# Side-chain requirements for a minibinder against a Brucella phage protein

The site on this phage protein from Brucella posed a problem of mixed chemistry. Its β-strands carried many small polar side chains, which are costly to bury without hydrogen-bond partners, alongside hydrophobic residues and charged loops. A 90-residue minibinder had to accommodate all of these, starting mainly from its second helix.

Target sequence: MTHVKTQIRNGVIEVLKALPDFASAHSASRMLRKFQSTDFPLAIVSVSENVAVSGANGTPGHRQLQRDMQISVTIGIHEETSDAEDTLDELSVLVEKTLAKPSSLGVGKLLFWRYNGSAEPTGQPTEDGLMLIQTLNFSCSVRTTDTDPTTII

Starting binder sequence: SRKDRVLKQLLKQFTNKEFKRDGKTIKSDGSFKFKDGYLYSYLTVTNLDTGKSVKENMVFEVPDDKYSLFLLIALVQVEVNNLVFKVLKQ

Predicted structure:
Amino acid sequence: MTHVKTQIRNGVIEVLKALPDFASAHSASRMLRKFQSTDFPLAIVSVSENVAVSGANGTPGHRQLQRDMQISVTIGIHEETSDAEDTLDELSVLVEKTLAKPSSLGVGKLLFWRYNGSAEPTGQPTEDGLMLIQTLNFSCSVRTTDTDPTTII
Amino acid sequence: SRKDRVLKQLLKQFTNKEFKRDGKTIKSDGSFKFKDGYLYSYLTVTNLDTGKSVKENMVFEVPDDKYSLFLLIALVQVEVNNLVFKVLKQ
Repeated sequence: MTHVKTQIRNGVIEVLKALPDFASAHSASRMLRKFQSTDFPLAIVSVSENVAVSGANGTPGHRQLQRDMQISVTIGIHEETSDAEDTLDELSVLVEKTLAKPSSLGVGKLLFWRYNGSAEPTGQPTEDGLMLIQTLNFSCSVRTTDTDPTTII
Repeated sequence: SRKDRVLKQLLKQFTNKEFKRDGKTIKSDGSFKFKDGYLYSYLTVTNLDTGKSVKENMVFEVPDDKYSLFLLIALVQVEVNNLVFKVLKQ
């Protein structure tokens, strides 16, 4: 039994991994290990959680928790061509389209799923091209009981 | 060092920057220190429409390869986005 945060994180990673346009897809903890040029184009997924008690049932151990999730998908590319920004935009379209249907994540009932926009791209020239990243932000909410963080209700 | 200078330049995007999110004006204001191979990150994100702020402090080991070094910026970007999400929920 895994935490619902982990279920959402892994669901997003597996969906993005299945896209042939990405060489790799990772959780944010992968940043503790070295990357290679063959890992690009890559996606890095992070999920952050904020919890509030939902409803006024009043009974300890039987309360519902609303778990608000912030999902960040960072697209990273390393391109030798002048078209690097176009490549990044194409990957962003793909990610937005792919995640537009959250049922593909294979998790339980979400209260909502929303795309919240992106940060501006960040780039750095290298000897052999241009490295670009851009982070796309999504949010959703799920409910669990206060005693079971592993089951979406 | 050269890695520190590259990171300092890239980290400027998180200091004293205003942007729109969900129709609100948000300010990101980060402070960064380098010591003994570590980056100490002190982030503040403010909703300028409400005056409310959230803060987060983080420490990262600075990697020695160019790909991981650049992707460290993605971690800071993610945390700034997490703080934006939190401040909008207040």

All structures and effects on binding reported here came from computation, not experiment. Each variant was made from, and compared with, the best design so far, termed the incumbent. Substitutions always refer to the binder.

## 1. K66R, Y67Q, Q77S and V78N

In the starting design, K66 formed a salt bridge with target D128, and Y67 lay against target F35, Q36, S37, F40, H78 and M131. Q77 touched target A119 and hydrogen-bonded to T135, while V78 rested on target S72.

The prediction was much poorer binding, and the starting design was retained. The variant could not be placed reliably on the target, so its contacts were unknown. Exchanging an aromatic ring for an amide beside a hydrophobic patch was one plausible cause.

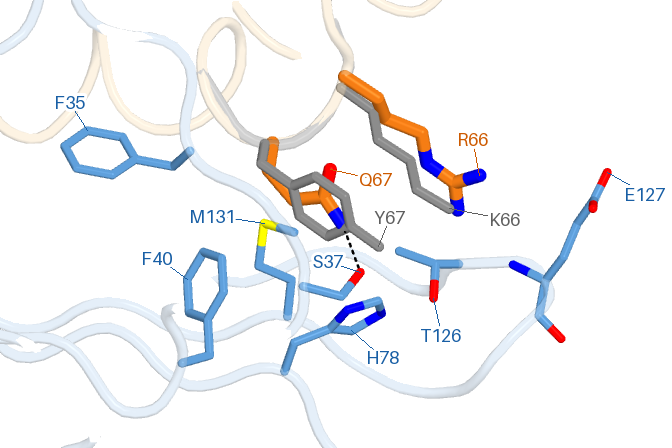
Y67Q and K66R near target F35, F40, E127 and M131, with old side chains gray, new ones orange and target residues blue, as in all close-ups. These views use one predicted model apiece and draw its polar contacts as dashes; the text goes by what most predictions agree on, which may be fewer bonds.

## 2. N81S

N81, in the second helix, hydrogen-bonded to target N137. With serine in its place, predicted binding improved greatly, and the variant became the incumbent.

S81 made a backbone hydrogen bond to target Q70. Elsewhere, binder R2 paired with target E127, and binder I73 and A74 reached target T122 and T74, respectively. The shorter side chain may have let the helix settle closer to the strands.

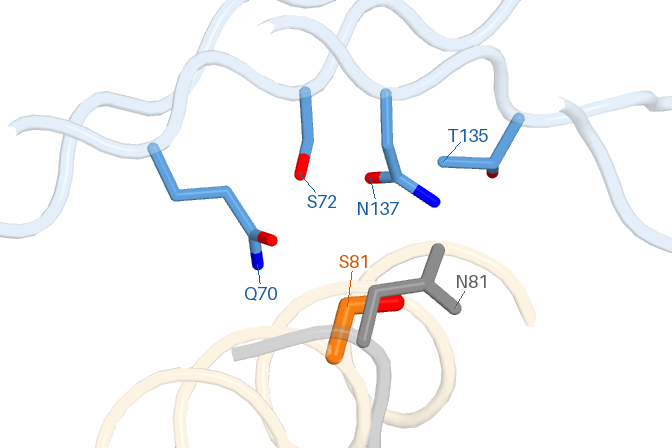
N81S with target Q70, S72, T135 and N137.

## 3. R21Y, V84A and K89R

Neither R21, in the first strand, nor V84, in the second helix, had a persistent target contact. K89 touched target N50 and formed a salt bridge with target D68. The binder bearing these substitutions was predicted to bind better, and all were carried forward.

Y21 lay against target Q70, N116 and N137, hydrogen-bonding to the first two, and neighbouring binder D22 gained a backbone hydrogen bond with N116. R89 kept the salt bridge, and A84 remained out of contact. Tyrosine, offering both a flat ring and a hydroxyl to these amides, was the likeliest contributor, although it was not tested alone.

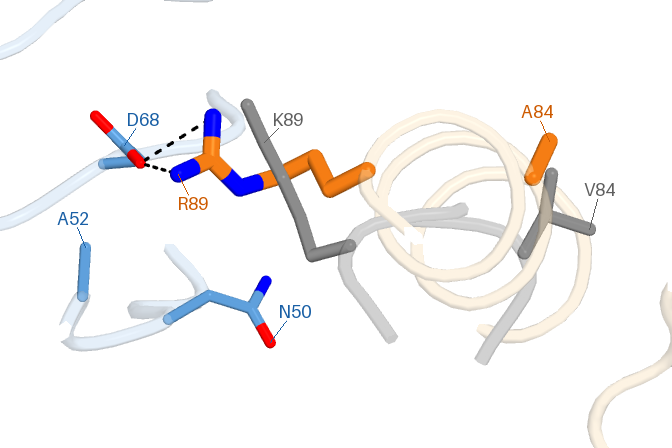
K89R and V84A with target N50, A52 and D68.

## 4. L71M

L71, in the second helix, packed against target M31, F35 and I44. The methionine variant was predicted to associate more readily and replaced the incumbent.

M71 retained M31 and F35 but not I44, and several contacts elsewhere lapsed. The contacts therefore did not explain the gain, though a flexible, unbranched chain may have fitted this hydrophobic patch with less strain.

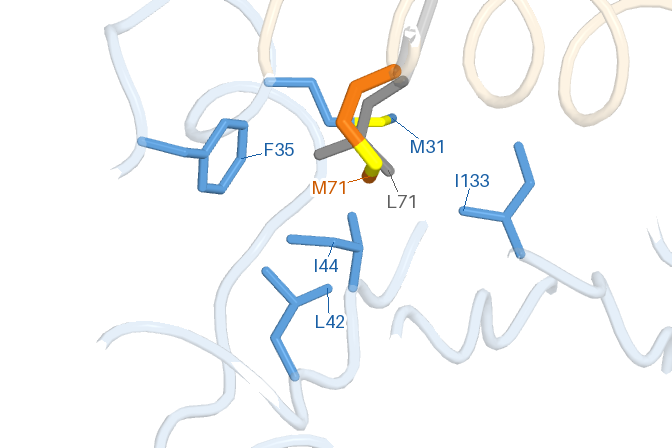
L71M with target M31, F35, L42, I44 and I133.

## 5. A74G, S81N and R89N

In the incumbent, A74 grazed target M31, T74 and I133, S81 hydrogen-bonded to target N137, and R89 paired with target D68. Together the substitutions were predicted to destabilize the complex, and they were discarded.

G74 made only faint contacts, N81 bonded to and packed against N137, and N89 lost the salt bridge. Binder Y21 and D22 also lost their hydrogen bonds to target N116. Renewed bulk at position 81, the missing charge and glycine's poor helix propensity could each have contributed.

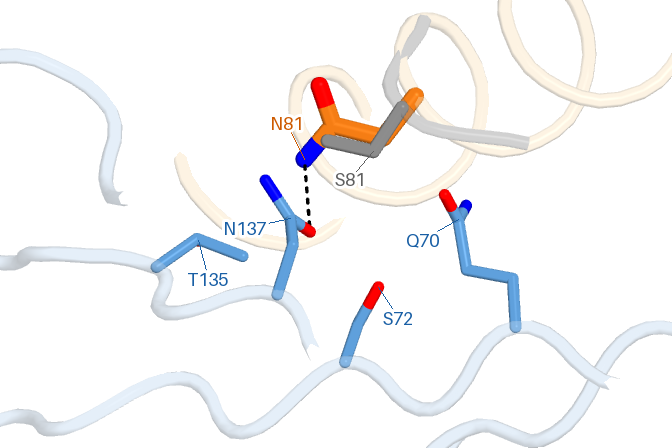
S81N with target Q70, S72, T135 and N137.

## 6. Y21A, D64V and K86E

Y21 engaged target Q70, N116 and N137. D64, in a loop, had no stable contact in this incumbent, and K86 only brushed target N50. The computed result was far poorer binding, and the incumbent stood.

A21 and E86 made no lasting contacts, and V64 merely grazed target K34. Binder D22 lost its hold on target R114 and N116, suggesting that the tyrosine had also positioned the adjacent loop.

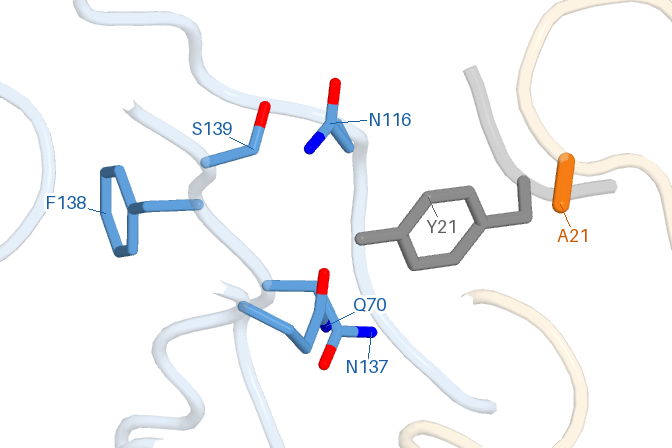
Y21A with target Q70, N116, N137 and S139.

## 7. Y21Q, D65Q and V78N

Here Y21 was replaced along with loop residue D65, which lay against target K34, and V78, which rested on target S72. Modelled binding deteriorated sharply, so none of the substitutions was kept.

Q21 preserved only the hydrogen bond to target Q70, and binder D22 again left target N116. Q65 added a bond to the backbone of target F35, while N78 touched target S46 and bonded to T74. These polar gains apparently could not offset the loss of the ring, the valine or both.

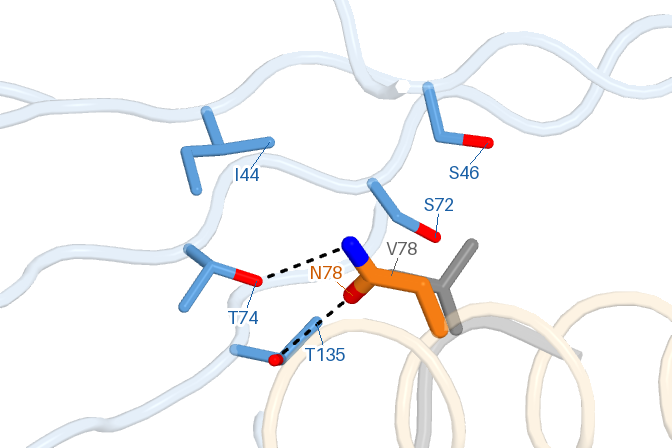
V78N with target I44, S46, S72, T74 and T135.

## 8. L88E

L88, near the end of the second helix, had no sustained contact with the target. The binder bearing glutamate there was predicted to bind far less well and was set aside.

E88 was also out of contact, although interactions shifted around target T122 and binder M71 left target M31. No direct contact explained the result. The leucine may have supported the binder's own fold in a way that a charged residue could not.

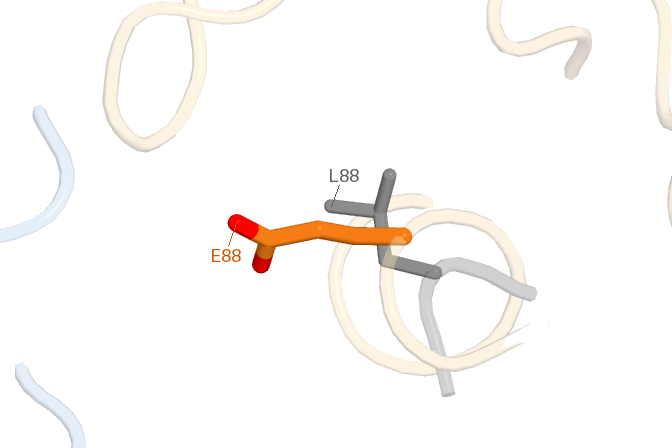
L88E, with no target residue close enough to be drawn.

## 9. Q77I, N82D, F85M and R89S

Along the second helix, Q77 touched target A119 and T135, and N82 touched target S48 and bonded to Q70. F85 covered target N50, D68, M69, Q70 and S139, and R89 paired with D68. This variant was expected to associate much less readily and was dropped.

I77 met target I133 and T135, D82 bonded to target S48, and S89 to target N50. M85 reached only target M69 and Q70. Losing both aromatic coverage and the salt bridge probably loosened this end of the helix.

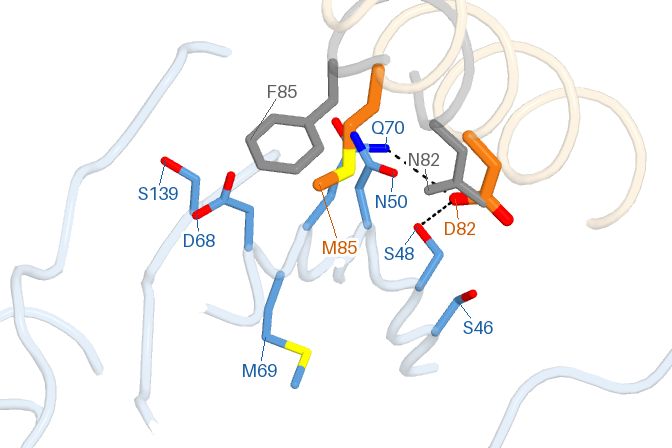
F85M and N82D with target S48, N50, D68, M69, Q70 and S139.

## 10. R2Q, Y67F, L75I and R89D

R2, in the first helix, grazed target E127. Y67 occupied the patch around target F35 and F40, L75 touched target M31, and R89 paired with target D68. The combination was computed to be strongly destabilizing and was not adopted.

Q2 bonded to target Q124, F67 lost target F35 and Q36, and neither I75 nor D89 held a contact. Placing a carboxylate near target D68 was a likely liability, though its share could not be separated.

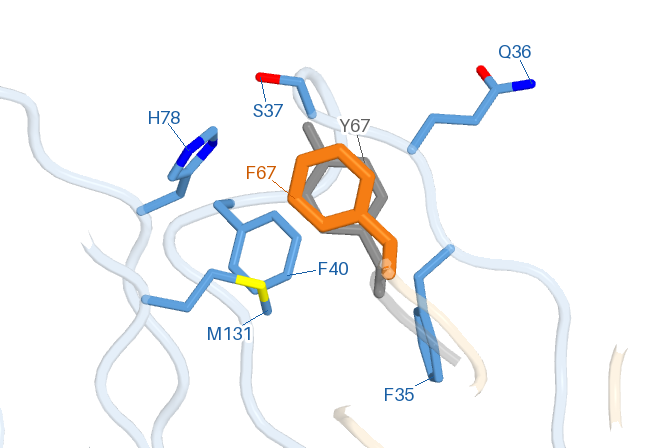
Y67F with target F35, Q36, S37, F40, H78 and M131.

## 11. D22N

Loop residue D22 formed a salt bridge with target R114 and held target N116 through packing and a backbone hydrogen bond. The prediction for asparagine was poorer binding, leaving the incumbent in place.

N22 kept both interactions with N116 but lost the salt bridge. The charge thus appeared useful in this background, and new hydrogen bonds from binder Q77 and S81 did not compensate.

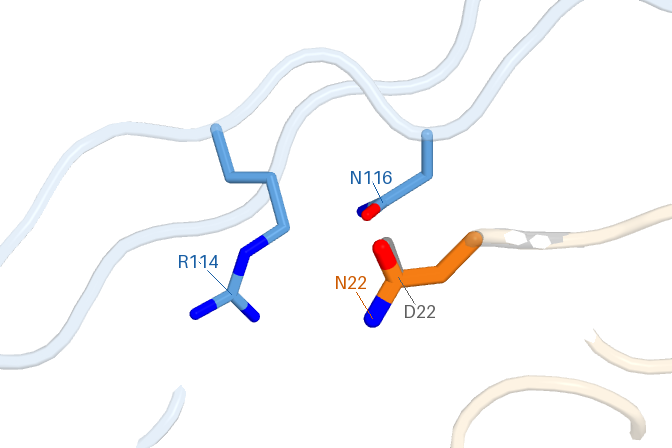
D22N with target R114 and N116.

## 12. D65T, N82Y and R89N

D65 lay against target K34, N82 engaged target S48 and Q70, and R89 paired with target D68. Predicted binding declined, and the variant was not carried forward.

T65 only brushed target K34 and F35. Y82 stayed on S48 but exchanged the Q70 bond for one to the backbone of target E49, while N89 scarcely reached target N50. Weaker polar anchoring at the helix end was a plausible cause.

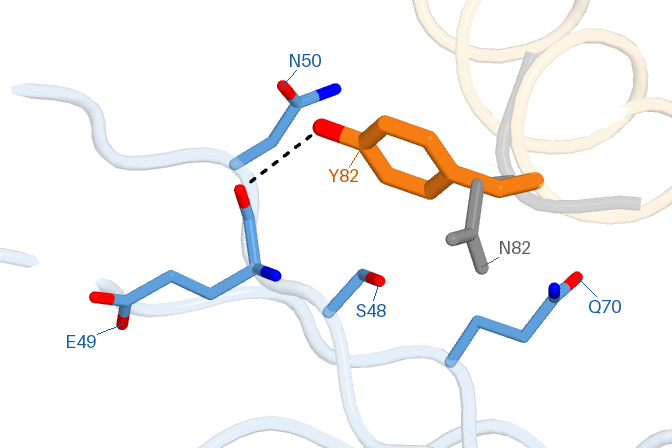
N82Y with target S48, E49, N50 and Q70.

## 13. Q13R

Q13, in the first helix, hydrogen-bonded to target T122. The arginine variant was predicted to bind about as well as the incumbent, which was retained.

R13 kept that bond, packed against target E120 and bonded to its backbone. Losses elsewhere, including the bond from binder Y21 to target N116, may have cancelled these gains.

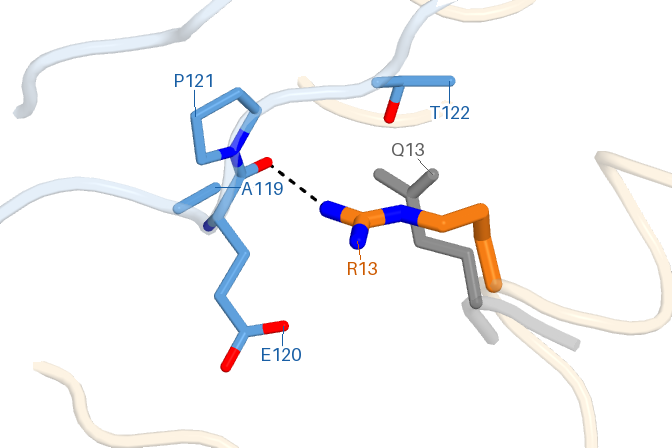
Q13R with target A119, E120, P121 and T122.

## 14. K17I, I73E, V78M and K86E

K17, in the first strand, had no regular contact, and K86 grazed target N50. I73 packed against target T122 and I133, and V78 against target S72. This variant was modelled as associating less readily and was discarded.

I17 and E86 were out of contact, whereas M78 spread across target A28, I44, S46 and S72. E73 bonded to target T122 and Q124 but left I133. Trading hydrophobic packing for a partly buried charge may have outweighed the methionine's wider reach.

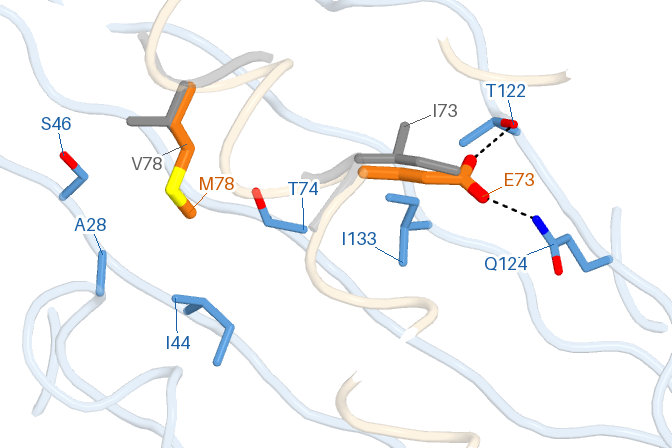
V78M and I73E with target A28, I44, S46, T122, Q124 and I133.

## 15. Q13H, D22N, Y67I and L75A

Q13 bonded to target T122, D22 engaged target R114 and N116, Y67 covered the patch around target F35, and L75 touched target M31. The set was predicted to stabilize the complex and became the incumbent.

H13 both bonded to and packed against T122. N22 retained N116 and touched R114 without a salt bridge. I67 contacted only the hydrophobic target residues F35, F40 and M131, and A75 just grazed M31. Because D22N alone had been unfavorable, the gain probably arose from the other substitutions or their combination.

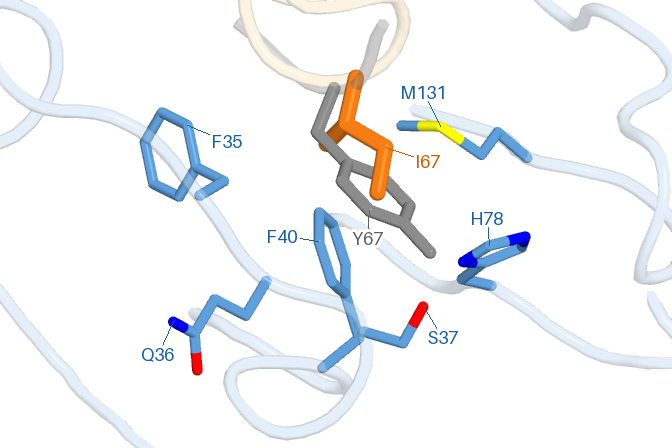
Y67I with target F35, Q36, S37, F40, H78 and M131.

## 16. Y21H, D64L and A75K

Y21 still engaged target Q70, N116 and N137, D64 now paired with target K34, and A75 lay at the edge of target M31. The computed outcome was much poorer binding, and the incumbent remained.

H21 touched N116 and N137 but lost Q70 and the tyrosine's hydrogen bonds. L64 had no stable contact, and K75 lay against target M31 and L32. Lost polar interactions and a charge beside hydrophobic residues could both have been responsible.

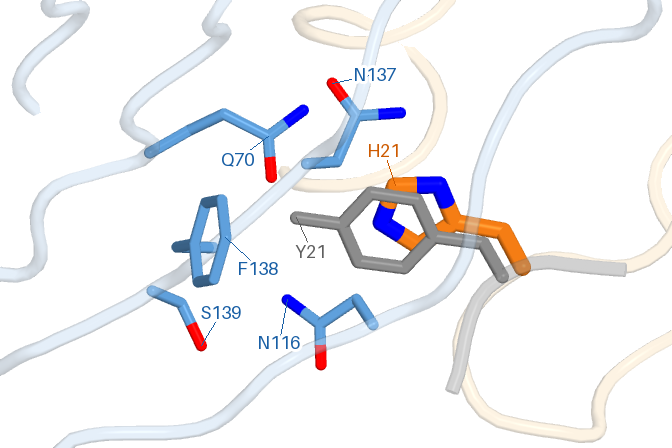
Y21H with target Q70, N116, N137 and S139.

## The resulting design and the preferences of the site

Variant 15 was the best overall, with a confidently modelled interface and far better predicted binding than the starting design. It carried Q13H, R21Y, D22N, Y67I, L71M, L75A, N81S, V84A and K89R.

Final binder sequence: SRKDRVLKQLLKHFTNKEFKYNGKTIKSDGSFKFKDGYLYSYLTVTNLDTGKSVKENMVFEVPDDKISLFMLIAAVQVEVSNLAFKVLRQ

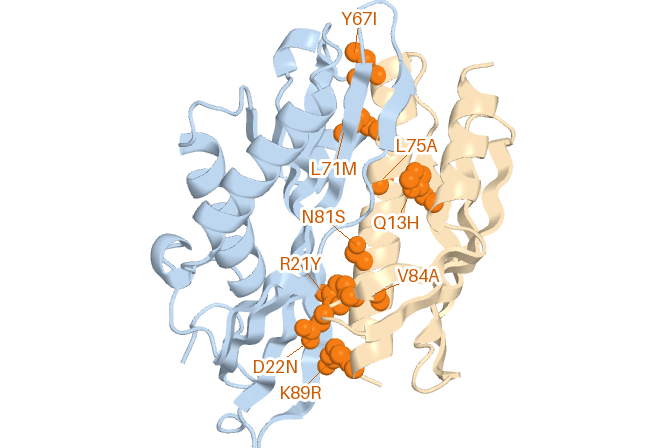
The final complex, with the target pale blue, the binder pale orange and side chains that differ from the start shown as orange spheres.

The predictions favored a second helix that began with hydrophobic side chains, binder I67, F70, M71 and I73, covering target F35, F40, M131 and I133. Position 67 did not need to be aromatic. Further along, the preferred design had valine at 78, a small serine at 81, N82 bonded to target Q70, an aromatic F85 across the strands and a positive residue at 89 facing target D68. Outside this helix, the predictions favored tyrosine at 21 against target Q70, N116 and N137, backbone pairing from position 22, and a hydrogen-bonding residue at 13 beside target T122.

Single substitutions argued against asparagine at 81, glutamate at 88 and neutralizing D22 on its own. Replacing Y21, removing the positive charge at 89, or making positions 67, 73 or 78 more polar also accompanied poorer predicted binding, but these changes were tested only in combination. Additional hydrogen bonds alone were not enough: the predictions favored those that left the packing and salt bridges around them intact.